Engineer: A tryptophan juts from a helix in the site on our target, a DUF2019 domain-containing protein from Hyphomicrobiales.

The target sequence is: MKRDEDLGALSSEEIVKRFEQLCIEQYDAMDREERGRVNRLVWRIHALEMELKSRPGDQRRLLRRFFGHSNMQVRLSAAHANLAIDYPAARREIQDIADSKWGPQCGDAGMTLINLDNGIYRPT

The starting minibinder, 84 residues long, is: GAREKLQKLIAEVRASDDEEEVRRLAGEINIIIFKNDISDDDFREAAFAVVKKIAGEEAAKEIMKRLDGLPEAVRRYHFFRGLS

Predicted starting complex, target first:
């Protein structure tokens, strides 16, 4: 669908594939310093994550397959989505991204760790 | 407009002593920041006000310093993900 506002009609696997696609697009926008495009993708990716969360068993668990993904934005976004599900694994992934010193994702990951430790970021 | 709504929410954050109210207001702020063309100065004002209420002034200063170290394209994305 060109404009898919009915995420409930998609299978979880279709949502997972779209999550990957949008994160790759967001990576490209960040790499090209296109803030407007990065920001517009925030809400689309968030909607996909929330739909997975709402499904029986919290289907954000399916995004775990993206840990270690070659695209750093896919990798970071999947880790965020799993902090409430498997905190040790998700936190380790975020720490690895921060330690990689790669692009804006390493700085973003470092900030995430600080916000977790200060109780500002409360994954649910 | 959007800027007027944002400034009202910031004032409500500053006036609140209830962390859960601050987090709810931060959610409304997130919506405005990501759906509108909000200036960097207004974003920074909102972010500081929220973080100061949640984590204290010293943590807020440190966090704003680290935000300044991020590329402009990603500063807002990071801040708003975790305030649910």
């Amino acid at each position: 669908m060109k404009r898919d506002e009915d995420l409930g009609a998609l299978s979880s696997e279709e949502i997972v594939k779209r999550f990957e696609q949008l994160c790759i697009e967001q990576y490209d926008a960040m790499d090209r310093e296109e803030r407007g495009r990065v920001n517009r993708l925030v809400w689309r990716i968030h909607a996909l994550e929330m739909e997975l969360k709402s499904r029986p068993g919290d289907q954000r668990r399916l995004l775990r397959r993206f840990f270690g993904h070659s695209n750093m934005q896919v990798r970071l976004s999947a880790a965020h989505a799993n902090l409430a599900i498997d905190y040790p694994a998700a936190r380790r992934e975020i720490q690895d991204i921060a330690d990689s010193k790669w692009g804006p994702q390493c700085g973003d990951a470092g900030m995430t760790l600080i916000n977790l430790d200060n109780g500002i970021y409360r994954p649910t | 407009g959007a800027r007027e709504k944002l400034q009202k929410l910031i004032a409500e954050v500053r006036a609140s002593d209830d962390e859960e109210e601050v987090r709810r207001l931060a959610g409304e702020i997130n919506i405005i920041i990501f759906k509108n063309d909000i200036s960097d100065d207004d974003f920074r004002e909102a972010a500081f006000a929220v973080v100061k209420k949640i984590a204290g002034e010293e943590a807020a200063k440190e966090i704003m310093k680290r935000l300044d170290g991020l590329p402009e394209a990603v500063r807002r994305y990071h801040f708003f993900r975790g305030l649910s």

How do they meet?

Analyst: That tryptophan, target W43, lies against the binder's second helix. The binder's long terminal loop runs past target M30, P104 and M111, and salt bridges reach target R35, E49 and R122. All structures and outcomes here are computed, so they are plausible predictions that no measurement has verified. Each trial mutates the parent, meaning the best binder so far.

Engineer: What is the expected outcome of F to H at position 34 with Y to F at position 77?

Analyst: Predicted binding is about unchanged, so the parent stays. H34 still touches target N39 and W43 but lets go of V42. Without the hydroxyl, F77 adds target M30 and V38 to its contact with V42. The gains and losses may cancel.

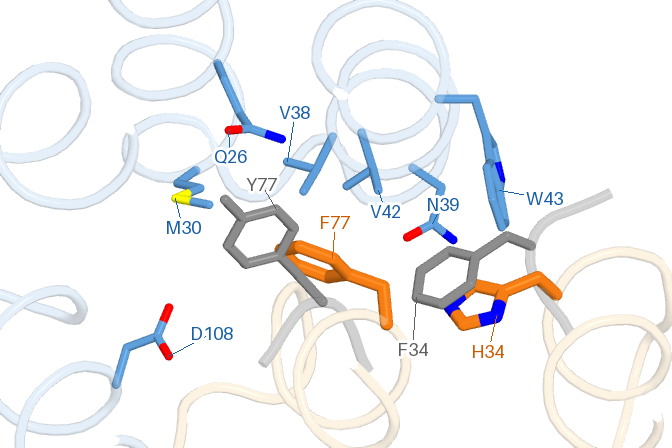
Y to F at position 77 and F to H at position 34 near target M30, V38, V42 and W43, with old side chains gray, new ones orange and target residues blue. Throughout, dashed lines are the polar contacts of just the one model drawn; only those that persist from model to model count as bonds in the text.

Engineer: Do K to Q at position 35 and A to M at position 73 make it bind better?

Analyst: Yes, predicted binding goes up, and this becomes the parent. A73 only grazed the target, whereas the long, flexible M73 lies against target M30, E33 and R35. Q35 gives up a faint contact with target W43. Filling space at 73 is the likelier cause, though neither mutation is tried alone.

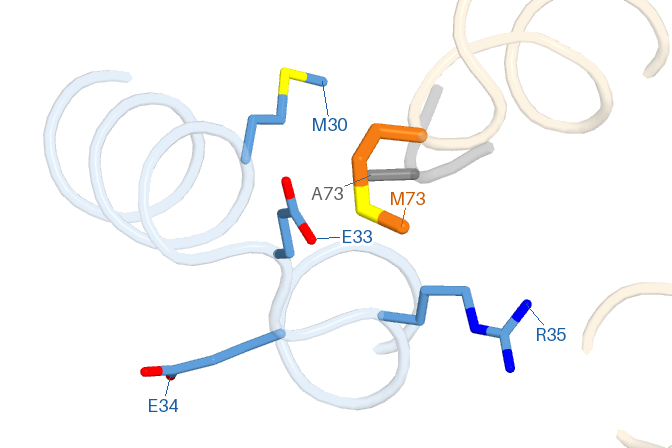
A to M at position 73, beside target M30, E33 and R35.

Engineer: Would F to Q at position 34, R to W at position 66 and E to H at position 72 disrupt binding?

Analyst: Yes, severely, the model predicts. Q34 loses target V42, and H72 loses the salt bridge to target R35. The bulky W66 leaves target M111 for G107 and G110, and binder L70 also comes off M111. Any of these could contribute.

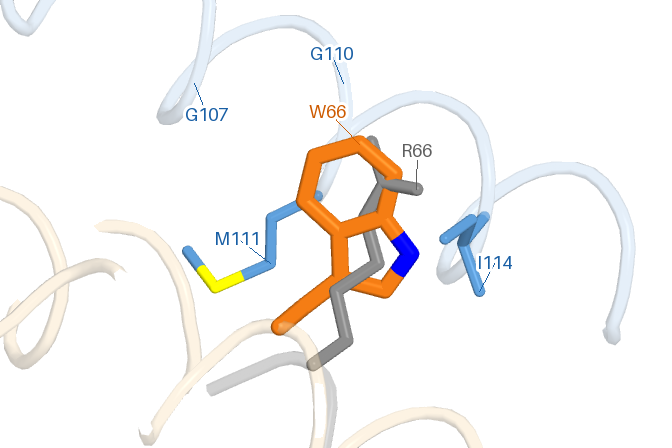
R to W at position 66, near target G107, G110, M111 and I114.

Engineer: True or false: E to K at position 20, E to D at position 72 and Y to R at position 77 loosen binding relative to the parent.

Analyst: True, it is predicted to bind less tightly. K20 cannot pair with target R122, although binder E19 steps in, and D72 keeps the bridge to target R35. R77 merely brushes target V42, where the ring sat firmly, so a charge may suit this greasy spot poorly.

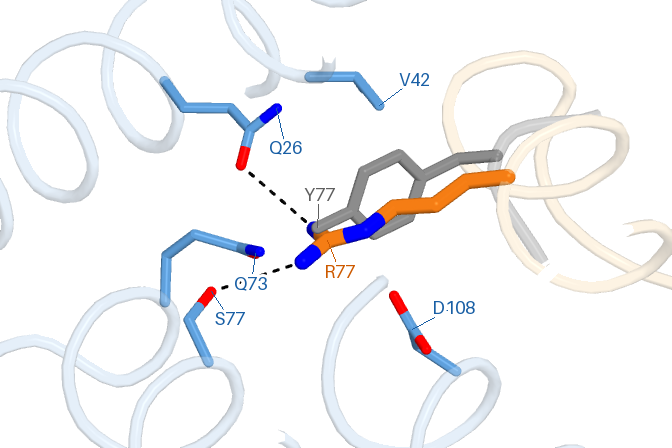
Y to R at position 77, near target Q26, V42 and D108.

Engineer: What should we expect from E to K at position 20 with L to Y at position 70?

Analyst: The model predicts much weaker binding. The bridge to target R122 goes again, this time with no replacement. L70 touched target G107 and M111, but Y70 keeps only G107, perhaps because a flat ring fits there less well.

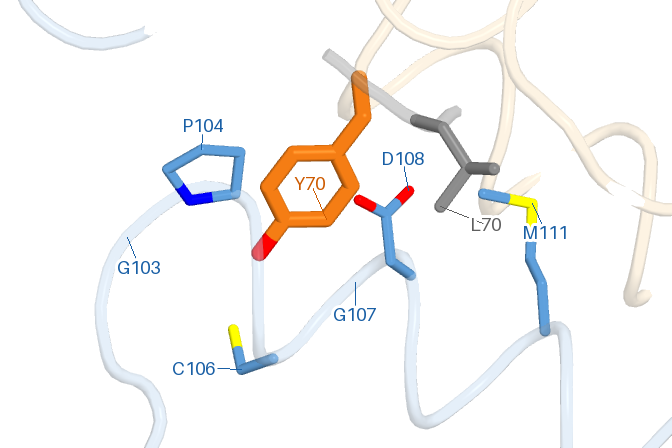
L to Y at position 70, near target G107 and M111.

Engineer: Do F to H at position 34, V to S at position 74 and Y to F at position 77 improve binding?

Analyst: Yes, the prediction improves, and all three carry forward. V74 made packing contacts only. The small, polar S74 hydrogen-bonds to the backbone of target P104, nestles against G107 and makes a backbone bond to D108. H34 adds target N39, while F77 moves from target V42 to V38 and N39. Those two mutations were neutral together earlier, which points to serine, though the parent has since changed.

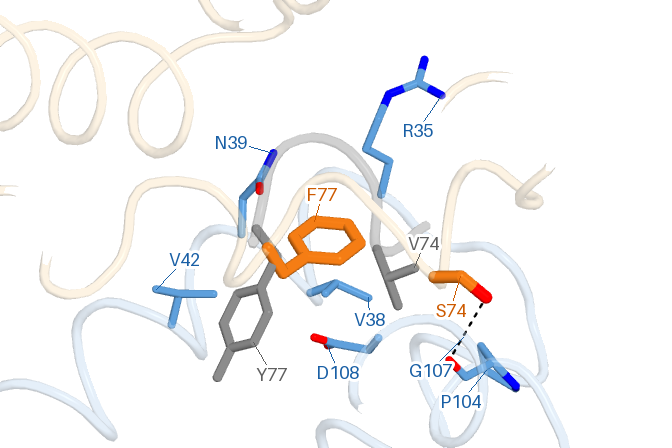
Y to F at position 77 and V to S at position 74, near target V38, N39, P104 and D108.

Engineer: Would I to E at position 31, F to V at position 77 and F to L at position 79 hurt binding?

Analyst: Yes, the predicted loss is large. The smaller V77 hardly reaches target V38, and L79 loses the hold F79 had on target M111. E31 still touches target W43, but puts a charge against its ring. Lost hydrophobic coverage is a plausible explanation.

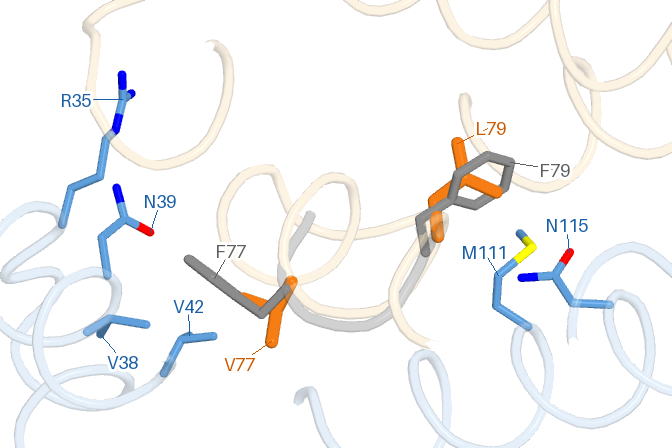
F to V at position 77 and F to L at position 79, near target V38, N39 and M111.

Engineer: True or false: L to Q at position 70 with F to V at position 79 weakens binding.

Analyst: True, and by a wide margin in the model. Polar Q70 and short V79 both leave target M111. Binder R66 regains contact with it, apparently without making up for two hydrophobic partners.

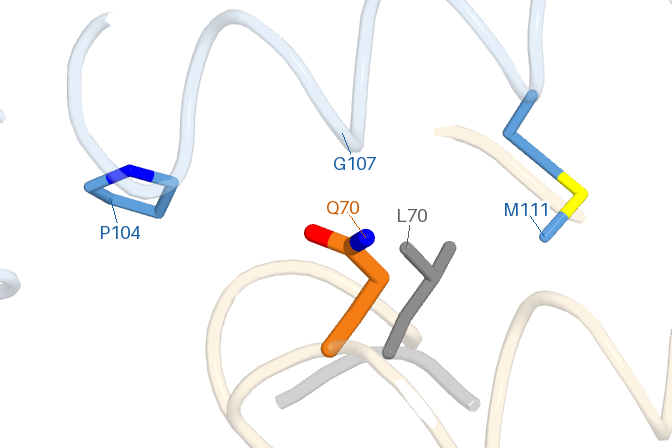
L to Q at position 70, near target P104, G107 and M111.

Engineer: What is expected from H to Q at position 34, S to A at position 74 and H to Y at position 78?

Analyst: Binding is expected to diminish sharply. Q34 loses target N39. A74 has no hydroxyl, and the bonds to target P104 and D108 disappear. Y78 trades histidine's hydrogen bond to target D108 for one to N115 and rests on M111. The blame cannot be divided.

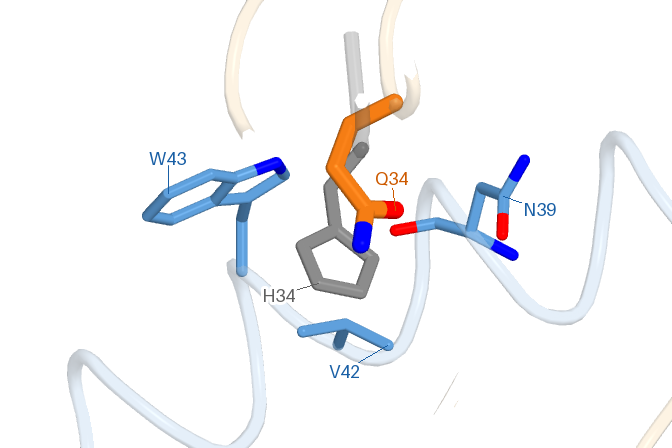
H to Q at position 34, beside target N39, V42 and W43.

Engineer: Is binding better with E to N at position 19, S to D at position 74 and R to W at position 81?

Analyst: No, it is predicted to be far worse. D74 loses serine's hydrogen bonds and brings a negative charge near target D108. R81 formed a salt bridge with target E49 and a hydrogen bond with Y121, and W81 abandons both for V42, W43 and H46. N19 loses only a glancing contact with target R122.

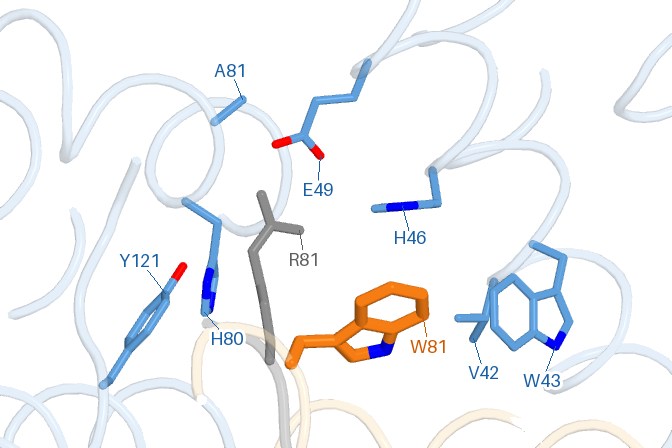
R to W at position 81, among target V42, W43, H46, E49 and Y121.

Engineer: Would I to L at position 54 with L to T at position 70 disrupt binding?

Analyst: Yes, modelled binding falls steeply. L54 still meets target I120, but the shorter T70 misses target M111. Every replacement of L70 so far loses that contact and fares badly, which suggests leucine matters, although each comes with another mutation.

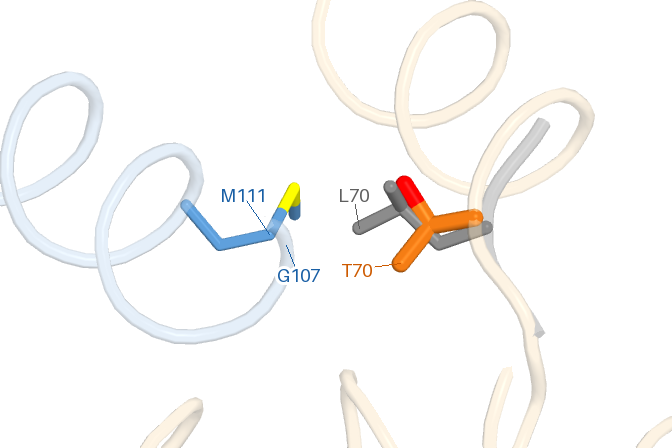
L to T at position 70, beside target G107 and M111.

Engineer: True or false: H to L at position 34, M to F at position 73 and F to Y at position 79 give a looser binder.

Analyst: True, much looser by prediction. L34 keeps histidine's contacts, but rigid F73 retains only target E33, losing M30, R35 and P104. Y79 leaves target M111, and binder S74 no longer lies flush against target P104 and G107. The loop seems sensitive to shape as well as hydrophobicity.

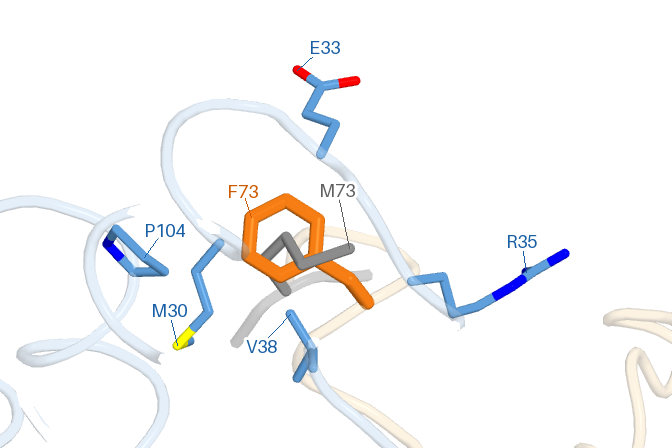
M to F at position 73, near target M30, E33, R35 and P104.

Engineer: What is the likely outcome of A to K at position 59, L to Y at position 67 and H to Y at position 78?

Analyst: Binding is predicted to improve, and this is the new parent. The longer K59 reaches target N118, while Y67 has less contact with target M111 than leucine did. Y78 gives up target D108 to hydrogen-bond with Q26 and cover V42. That could suit a ring with a polar tip, but Y78 sat differently in an earlier, unfavorable combination, so context seems to matter.

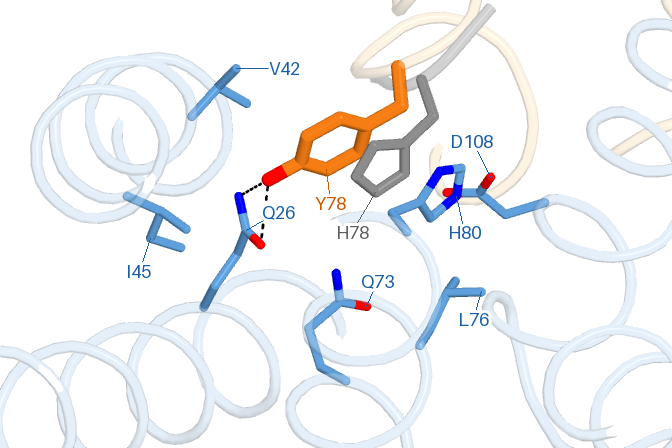
H to Y at position 78, near target Q26, V42 and D108.

Engineer: Do E to D at position 72 and M to R at position 73 help binding?

Analyst: No, it is expected to bind worse. Here the shorter D72 does not hold target R35. R73 keeps only target P104, possibly because its charge is unwelcome near R35, and binder S74 loses its hydrogen bond to P104.

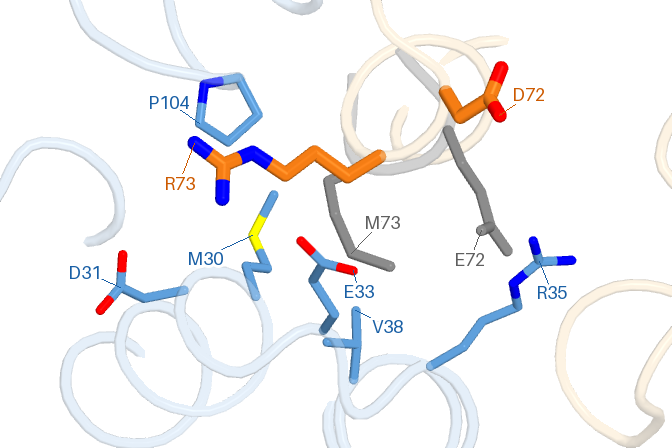
M to R at position 73 and E to D at position 72, near target M30, R35 and P104.

Engineer: Would E to F at position 19 with E to P at position 72 impair binding?

Analyst: Yes, heavily, in the prediction. P72 cannot form the salt bridge to target R35, and binder F77 slips off target R35 and N39. F19 finds no stable partner, where glutamate just grazed target R122. The contacts do not show which mutation costs more.

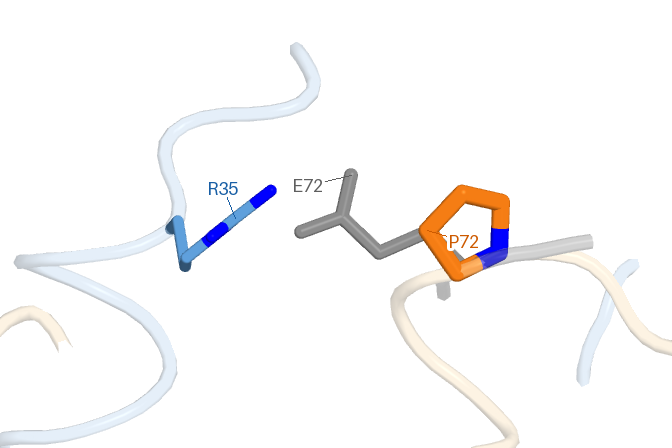
E to P at position 72, beside target R35.

Engineer: True or false: R to D at position 23, Y to K at position 78 and R to T at position 81 reduce affinity.

Analyst: True, computed affinity drops greatly. D23 pairs with target R122, but arginine's hydrogen bonds to the backbone of target G119 and I120 vanish, as does binder E20's bridge to R122. K78 loses target Q26 and V42, and T81 loses target E49, H80 and Y121. The new charge pair apparently cannot repay all that.

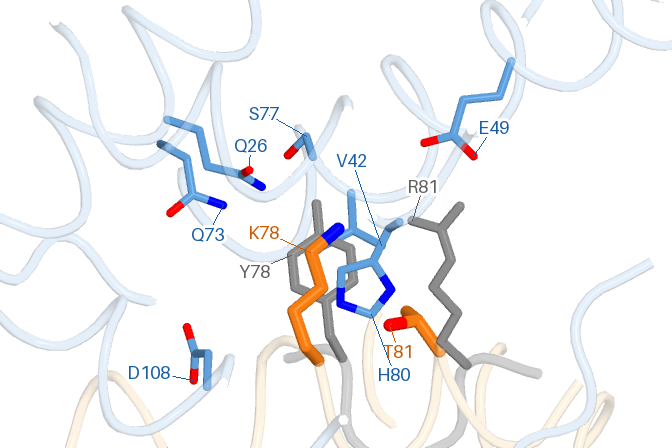
Y to K at position 78 and R to T at position 81, near target Q26, V42, E49 and H80.

Engineer: What do you expect from R to K at position 23, I to Y at position 63 and M to E at position 73?

Analyst: Predicted binding is far weaker. The model cannot place this binder reliably, so there are no new contacts to read. Lysine may not reproduce arginine's bonds to the target backbone, Y63 may crowd target I114, and E73 may repel target E33, but these are guesses.

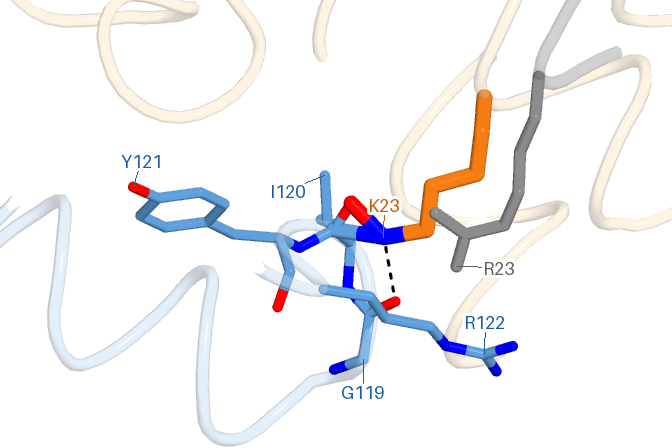
R to K at position 23, with target G119, I120 and R122.

Engineer: Do K to E at position 8, Y to L at position 67 and E to P at position 72 strengthen binding?

Analyst: No, predicted binding stays about the same, and the parent is kept. Position 8 lies off the interface. L67 restores contact with target M111, while P72 again drops the bridge to target R35. Either these offset each other or that bridge matters little, which would cast suspicion on F19 in the earlier proline trial.

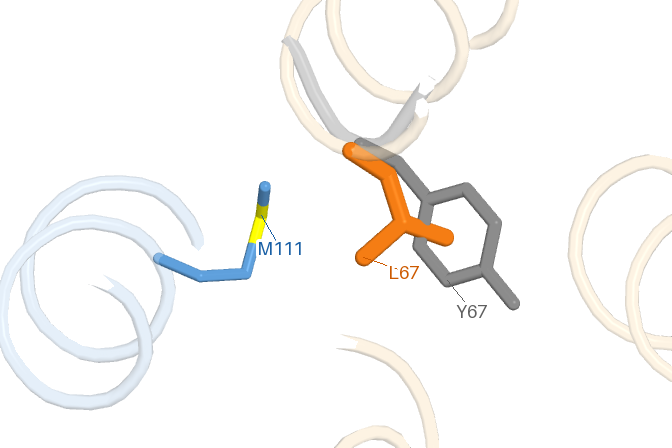
Y to L at position 67, beside target M111.

Engineer: Would R to W at position 23, S to K at position 74 and G to V at position 82 disturb binding?

Analyst: Yes, the prediction is far worse, with no trustworthy bound arrangement. In the parent, all three positions hydrogen-bond to target backbone: R23 to G119 and I120, S74 to P104, and G82 to R122. Such close fits may not accept these bulky replacements, though no contacts confirm it.

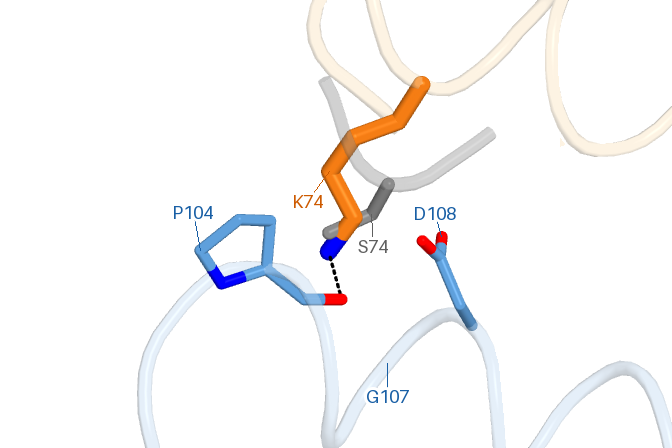
S to K at position 74, with target P104, G107 and D108.

Engineer: Which design is best overall?

Analyst: The parent that gains K59, Y67 and Y78, on top of H34, Q35, M73, S74 and F77. It is predicted to bind far better than the start, with a confidently modelled interface.

Its sequence is: GAREKLQKLIAEVRASDDEEEVRRLAGEINIIIHQNDISDDDFREAAFAVVKKIAGEEKAKEIMKRYDGLPEMSRRFYFFRGLS

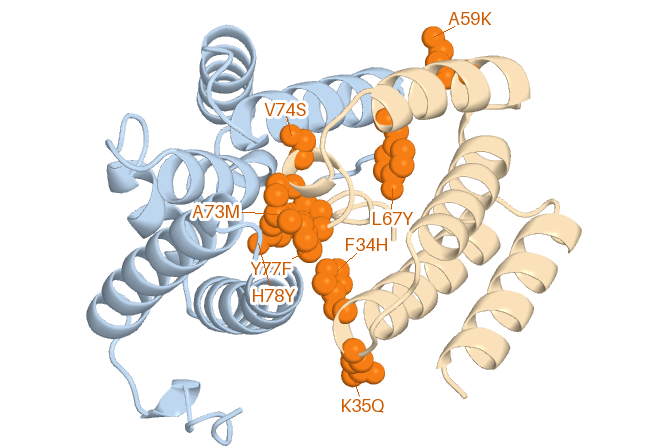
The final complex, with the target pale blue, the binder pale orange and side chains that differ from the start as orange spheres.

Engineer: So what does this target want from a binder?

Analyst: The predictions favor a closely fitted terminal loop, though combined mutations make each assignment an inference. They favor leucine at 70 and phenylalanine at 79 against target M111, and flexible methionine at 73 across target M30, E33, R35 and P104. Position 74 suits a small hydrogen-bond donor for the backbone of target P104. Rings suit 77 and 78, with phenylalanine over target V38 and tyrosine reaching Q26 and V42.

Around that loop, they favor keeping R81 for target E49 and Y121, R23 and G82 for the backbone of target G119 to R122, and E20 for R122's charge. Histidine or phenylalanine at 34 covers target W43, and hydrophobic residues at 54, 55 and 83 cover target I120. Positions 67 and 72 look more negotiable. The predictions argue against charges at 73, 74 and 77, smaller side chains at 77 and 79, and giving up L70, R23 or R81.